# Changing the loops of a nanobody against ATP synthase subunit delta

The starting design was a nanobody with no settled position on its target, the delta subunit of mitochondrial ATP synthase from Schizosaccharomyces pombe. None of its contacts could be assigned with confidence. Nothing was measured at the bench, and the structures and effects on binding described here were all computed.

Target sequence: AQAVQKNEKLVLSMALPYQTIYEKVPVTQVDIPAEDGEMGILKDHVPMIQCLKPGVISVTDESSNKSKYFISGGFAVQQPSNELSITVPEAYKLEDFSSSVANQLLEKHKAEMNSSDEGVAAEAAVRVSVLESLVRALK

Starting nanobody: QLQLVESGGGLVQAGGSLRLSCTASGSAFKMGWFRQGPGKEREFVASIRVGSGRTYYVDSVKGRFTISRDNAKNTLYLQMNSLKSEDTAVYYCAAQEEILDFSELHWGKGTRVTVSS

Modelled complex:
Amino acid sequence: AQAVQKNEKLVLSMALPYQTIYEKVPVTQVDIPAEDGEMGILKDHVPMIQCLKPGVISVTDESSNKSKYFISGGFAVQQPSNELSITVPEAYKLEDFSSSVANQLLEKHKAEMNSSDEGVAAEAAVRVSVLESLVRALK
Amino acid sequence: QLQLVESGGGLVQAGGSLRLSCTASGSAFKMGWFRQGPGKEREFVASIRVGSGRTYYVDSVKGRFTISRDNAKNTLYLQMNSLKSEDTAVYYCAAQEEILDFSELHWGKGTRVTVSS
């Protein structure tokens, strides 16, 4: 098979529709909340396309510093060249959230899971799942 | 419910400046500005996270527009400099009380900005 890995390092590009967060930046590892489960991507990871669910992207730079972003969803594409591209509609630095407010919202939506209205209860269950992930990440 | 009242729109010549204001009746997780030009979809312009103060801009306005907020007055601002004709639009203040899309965005009624040649 042809070797198409032009980059010796994992190279991250990560963008919103209106802003680039990373533009071809060498990194050590990117952890993504893939639909099939959380996964870590290092250099030479097999090529893939992943649908991202709401959760945390963690970027480990070459100095071993981690930057964490809570996302509403998106897509990740790993190329044979060691280029990882992530596109998300929104991303938030975890520091943008208050742990106390996140917990208050969690309790509010947990209460709504007991609604006799199936639509309200189902929507609340989704929100609780997302908020539990966020609260864990803020610890 | 959360109410948003915009002001500051008007007619301005290209290259000029305008400052928009939006006063909110309550708290929000994030606030921002959107715009809708003639025959176009409503598009994001800028946002600010109320707690951290972190700002975000669409690429086409970076360096020209500045979003800011007066926390004591619960008032959001958009300073628009070096205005171009393509900035002509109705500008809407928006706020989200809860994270992500757990609450619907609240919208102001909009303020019209016209940039003349």
């Amino acid at each position: 098979a042809q070797a198409v890995q032009k980059n010796e390092k994992l190279v991250l590009s990560m963008a919103l529709p209106y802003q680039t967060i990373y533009e071809k930046v060498p990194v050590t590892q990117v952890d993504i909340p893939a639909e099939d489960g959380e996964m870590g991507i290092l250099k030479d990871h097999v090529p893939m396309i992943q649908c991202l669910k709401p959760g945390v992207i963690s970027v480990t730079d070459e100095s071993s510093n981690k930057s964490k972003y809570f996302i509403s969803g998106g897509f990740a594409v790993q190329q044979p060249s060691n280029e990882l591209s992530i596109t998300v509609p929104e991303a938030y630095k975890l520091e943008d959230f208050s742990s106390s407010v996140a917990n208050q919202l969690l309790e509010k939506h947990k209460a709504e899971m007991n609604s006799s209205d199936e639509g309200v209860a189902a929507e609340a269950a989704v929100r609780v799942s997302v908020l539990e992930s966020l609260v864990r990440a803020l610890k | 419910q959360l109410q948003l009242v915009e002001s500051g729109g008007g007619l301005v010549q290209a290259g000029g400046s305008l400052r928009l204001s939006c006063t909110a009746s309550g708290s929000a997780f994030k606030m921002g500005w959107f715009r809708q030009g003639p025959g176009k979809e409503r598009e994001f312009v800028a946002s600010i996270r109320v707690g951290s103060g972190r700002t975000y801009y669409v690429d086409s306005v970076k360096g020209r527009f500045t979003i800011s907020r007066d926390n004591a007055k619960n008032t959001l601002y958009l300073q628009m400099n070096s205005l171009k004709s393509e900035d002509t639009a109705v500008y809407y203040c928006a706020a989200q009380e809860e994270i992500l899309d757990f609450s619907e965005l609240h919208w102001g009624k909009g303020t019209r900005v016209t940039v003349s040649s």

Residues are numbered sequentially along each chain, without an antibody numbering scheme. Each mutant was made from the best design so far, the incumbent, and compared with it.

## I99→F/L105→F

The first mutant replaced two aliphatic side chains in the nanobody's CDR3 with aromatic rings. Neither old residue had an identifiable partner. Predicted binding was slightly improved, and this became the incumbent. Its placement remained uncertain, so although phenylalanine offers a broader surface for packing, neither change could yet be credited.

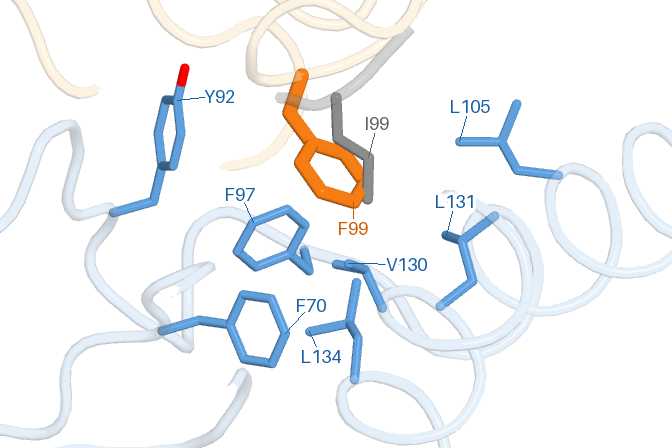
I99→F is shown among target F70, Y92, F97 and L131, with the old side chain gray, the new one orange and target residues blue. Throughout, dashed lines are the polar contacts of just the one model drawn; the text follows the consensus of the predictions, so the two can differ.

## F29→V

In CDR1, F29, whose contacts were unresolved, gave way to a small branched side chain. The mutant was probably a weaker binder by prediction, and F29 stayed. No dependable pose emerged to explain this, though valine may have offered too little nonpolar surface.

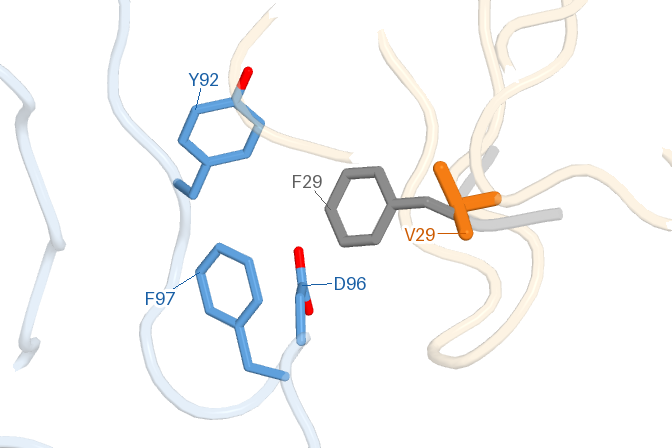
F29→V is shown beside target Y92, D96 and F97.

## F99→I

Nanobody F99, still without defined partners, went back to isoleucine while F105 remained. Predicted affinity fell, and the incumbent was kept. This mutant could not be placed reliably either, but it isolated position 99: the ring was preferred, perhaps because isoleucine lacked its reach and flat face.

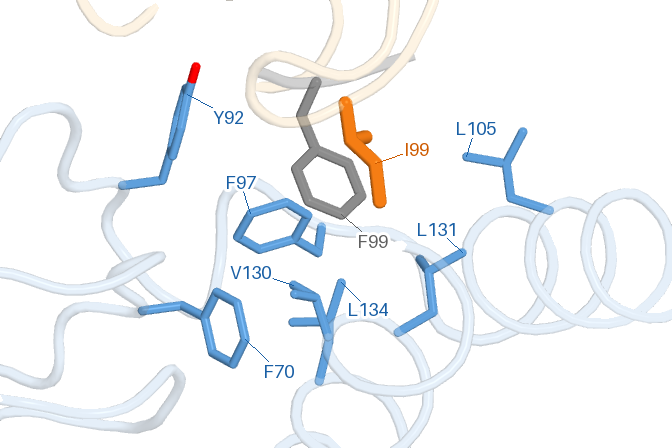
F99→I is shown with target F70, Y92, F97, L105 and L131.

## F99→I/D101→G

The same reversion came with the removal of a nearby acidic side chain in CDR3, neither position having known contacts. The pair was expected to hurt and was dropped. The pose stayed unresolved, and losing the ring could have accounted for the result without any effect from glycine.

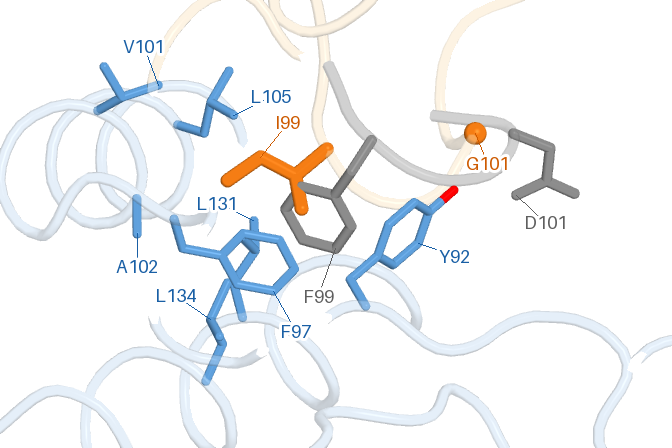
F99→I/D101→G is shown near target Y92, F97, L105 and L131.

## R49→N/F99→I

Here F99→I accompanied a change at the start of CDR2, where the long, positive R49 became a short, neutral amide. What either old residue touched was unknown. Predicted binding was reduced, leaving the incumbent in place. With no trustworthy pose, and a companion change already unfavorable alone, little could be said about asparagine.

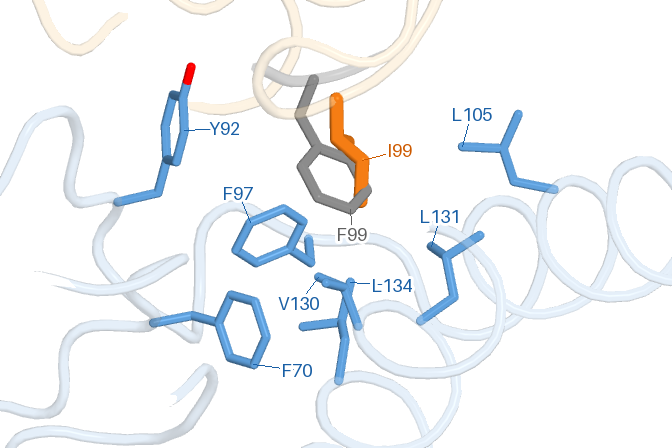
The F99→I change is shown amid target F70, Y92, F97 and L134.

## F29→V/F99→M

Two nanobody rings with unassigned contacts were replaced together, by valine in CDR1 and flexible methionine in CDR3. This mutant was expected to be a weaker binder and was set aside. It too lacked a settled pose. Methionine may have been a poor substitute for the ring, but F29→V confounded that reading.

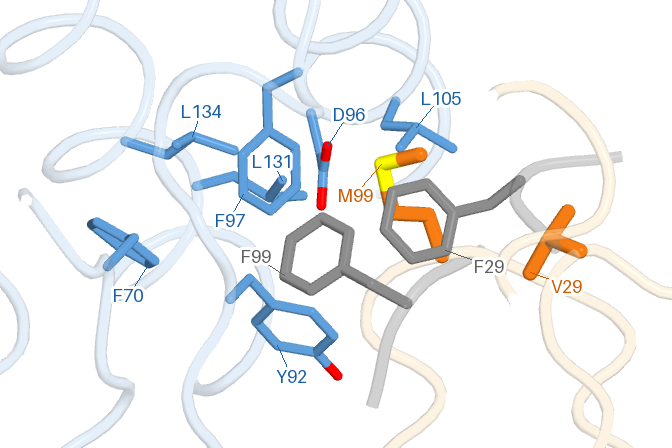
F29→V/F99→M is shown with target F70, Y92, D96 and F97.

## S52→Y/E98→L

The small S52 in CDR2 became a bulky tyrosine, and the acidic E98 in CDR3 became leucine. Neither had an established partner. Predicted affinity dropped, so both changes were discarded. There were no reliable contacts to distinguish crowding by the tyrosine from the loss of a useful charge.

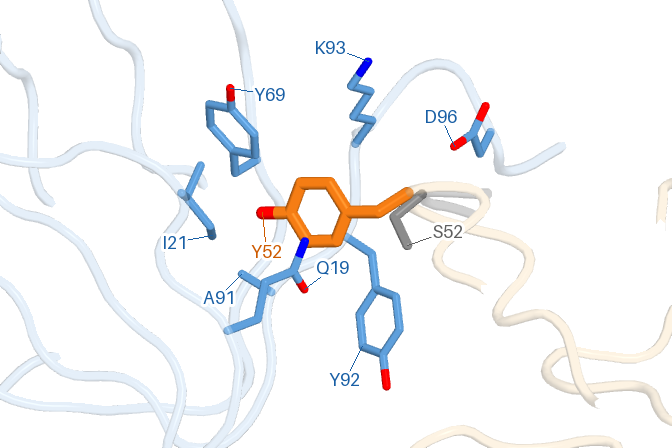
S52→Y is shown near target Y92, K93 and D96, with the old binder laid onto the new pose.

## R54→D

This change reversed the charge of a CDR2 residue whose surroundings were undefined. Predicted binding was essentially unchanged, and R54 was retained. The complex remained too uncertain to show why either charge was tolerated.

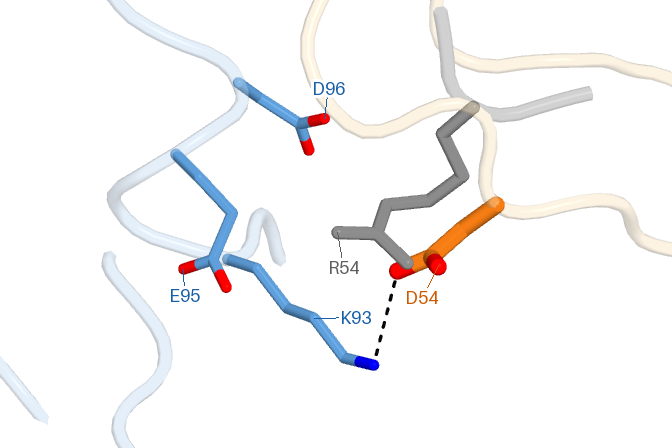
R54→D is shown alongside target K93, E95 and D96.

## Q96→L

Near the base of CDR3, the polar Q96, with no contacts yet assigned, became leucine. Predicted affinity rose, and the mutant took over as incumbent. The nanobody now had an interpretable pose, in which L96 only grazed target Y92. So slight a contact did not explain the gain, which may have come from a change in how the loop sat.

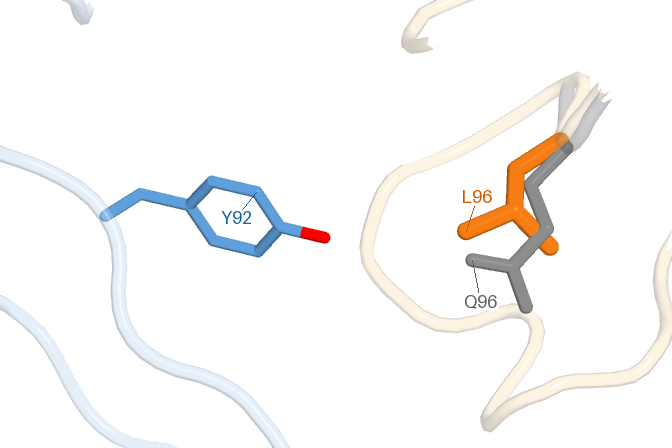
Q96→L is shown beside target Y92, with the old binder superimposed on the new pose.

## F99→I in the L96 background

In the incumbent, nanobody F99 nestled against target F70, Y92, F97, L105, L131 and L134, a hydrophobic patch that included aromatic loop residues and helical leucines. It was again changed to isoleucine. Predicted binding was greatly reduced, and F99 was kept. The mutant no longer had a defined pose. The likely reason was that hydrophobicity alone did not suffice, and that the patch needed a side chain large enough to span its rings and leucines.

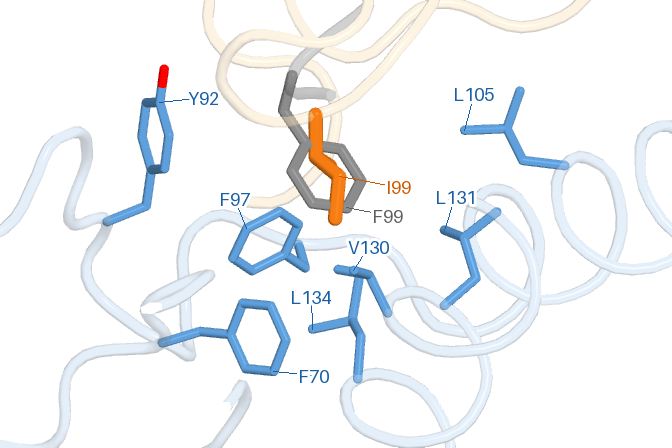
F99→I is shown against target F70, Y92, F97, L105, L131 and L134.

## R49→N/S103→G

Nanobody R49, which hydrogen-bonded to the backbone of target D96, became asparagine, while S103 in CDR3, which had no lasting contact with the target, became glycine. Together the changes were expected to help, and both were carried forward. N49 rested against target Y92, and G103 still made no consistent contact. The shorter amide may have fitted better, or glycine may have eased a turn in CDR3, but neither was tried alone.

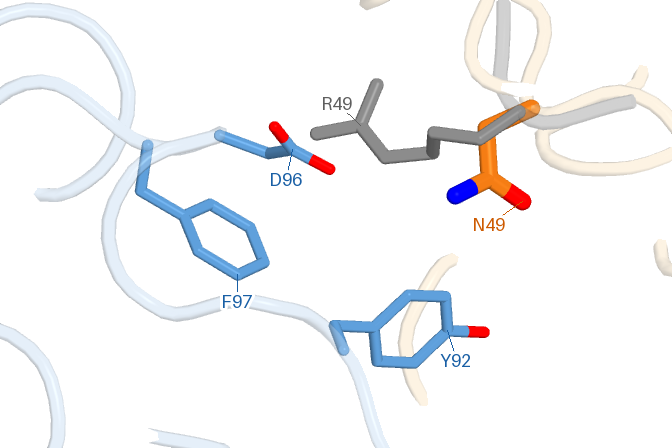
R49→N is shown with target Y92, D96 and F97.

## N49→V/F105→L

Nanobody N49 lay against target Y92 and nanobody F105 against target Y18 before they became valine and leucine, respectively. The result was expected to be a weaker binder, and the incumbent stood.

V49 leaned on target D96 instead, and the new leucine had no steady hold on the target. Nanobody F34 also lost target Y18, and F99 lost target Y92. Other contacts appeared: nanobody K30 hydrogen-bonded to target Y92, E98 met target L105, and F99 met target V130. These apparently did not make up for poorer packing around the two tyrosines, although the loss could not be pinned on one change.

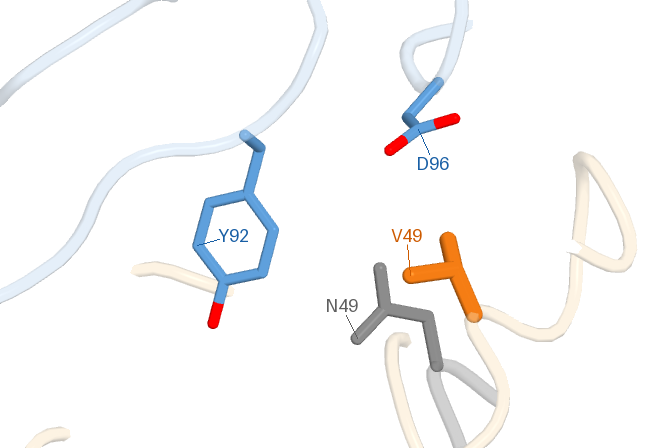
N49→V is shown next to target Y92 and D96.

## L96→Q/E98→D

Nanobody L96, which just brushed target Y92, returned to glutamine. At the same time E98, salt-bridged to target K108 and R127, was shortened to aspartate. Predicted binding was improved, making this the incumbent.

Q96 now hydrogen-bonded to target E90 and Y92, and D98 kept the bridge to R127 only. Nanobody N49 no longer packed against target Y92, nor F99 against target F70. An amide plausibly suited those polar partners once the loop was seated. Since leucine had been favored over glutamine earlier, either the preference at 96 depended on the surrounding residues or the shorter acid supplied the gain.

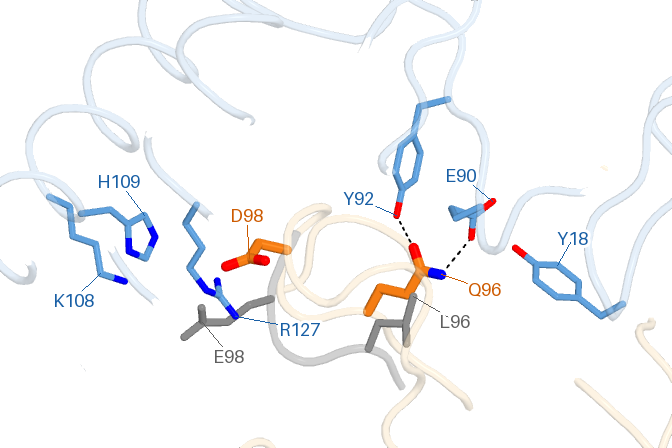
L96→Q/E98→D is shown with target E90, Y92, K108 and R127.

## D101→G

Nanobody D101 also formed a salt bridge with R127, on a target helix, and this change removed its side chain. Predicted affinity held about level, and the incumbent kept D101. Glycine made no stable contact, nanobody S52 lost its hydrogen bond to target D96, and L100 lost its packing on target L131. The bridge may have been dispensable because nanobody D98 already paired with the same arginine.

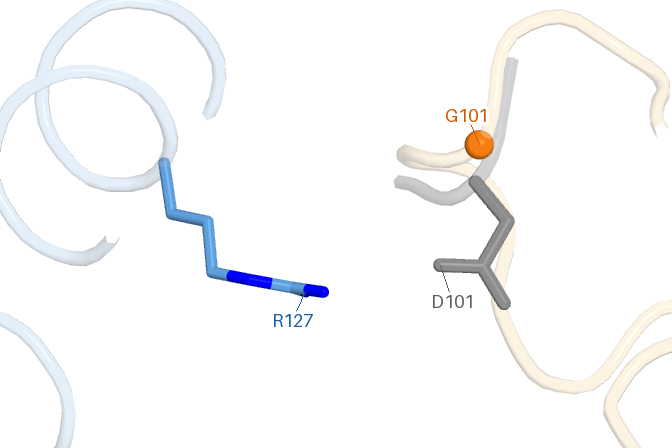
D101→G is shown beside target R127.

## Q96→W/F99→E

Nanobody Q96, hydrogen-bonded to target E90 and Y92, became tryptophan. F99, seated among target Y92, F97, L105, L131 and L134, became glutamate. Predicted affinity fell steeply, and the mutant was rejected. It could no longer be placed with confidence. Burying a carboxylate among nonpolar side chains was probably costly, and the bulky indole may have disrupted the polar contacts at 96, but their shares could not be separated.

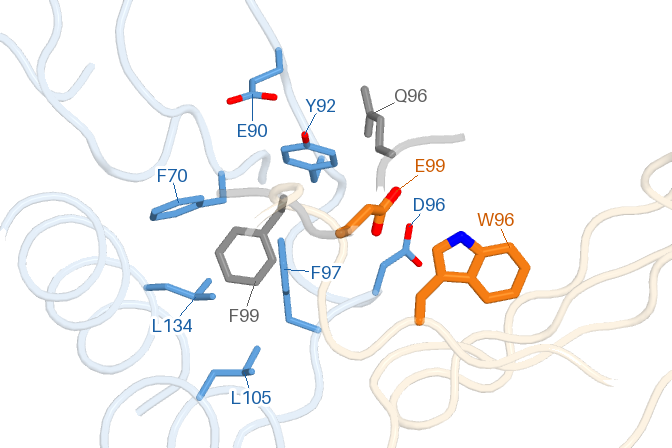
Q96→W/F99→E is shown among target E90, Y92, F97, L105 and L134.

## I99→F/L105→F/R49→N/S103→G/E98→D in the whole complex

The best design overall was the incumbent produced by L96→Q/E98→D, with position 96 back at its original glutamine. It was expected to be a far stronger binder than the starting nanobody, although its modelled interface was only moderately certain.

Final nanobody: QLQLVESGGGLVQAGGSLRLSCTASGSAFKMGWFRQGPGKEREFVASINVGSGRTYYVDSVKGRFTISRDNAKNTLYLQMNSLKSEDTAVYYCAAQEDFLDFGEFHWGKGTRVTVSS

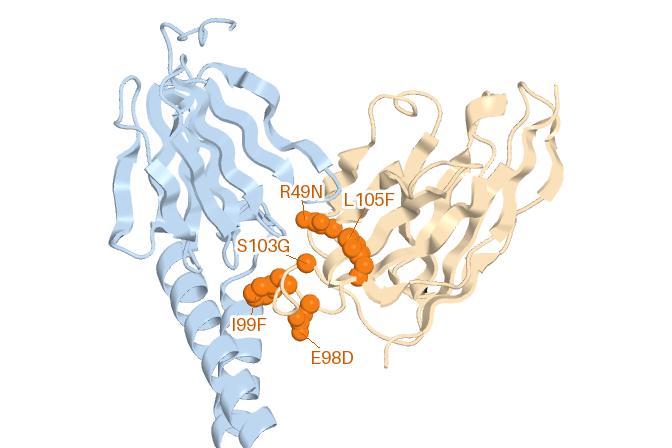
The whole final complex is shown with the target pale blue, the binder pale orange and the side chains that differ from the start as orange spheres.

The predictions favored, above all, phenylalanine at binder position 99, lying across target Y92, F97 and the neighboring helical leucines. Binder F29 shared those two target rings, and binder L100 extended the packing to target R127, V130 and L131. A second aromatic cluster surrounded target Y18, formed by binder F105 and the framework residues F34 and F44, though none of these was changed alone.

Around these patches the favored design used polar side chains. Binder Q96 hydrogen-bonded to target E90 and Y92, K30 engaged target Y18 and E90, and N49 and S52 hydrogen-bonded to target D96. A short acid at binder position 98 paired with target R127. The support for N49 and G103 came only as a pair, as did that for Q96 and D98. The acid at binder position 101 appeared optional. Binder R54 bridged to target E95 and D96 while sitting near the like-charged K93, and reversing its charge had made little difference before the pose settled.

The predictions argued most clearly against isoleucine at 99, and more tentatively against shrinking F29. They also disfavored the combinations that put methionine or glutamate at 99, added bulky rings at 52 or 96, or replaced N49 and F105 with aliphatic side chains.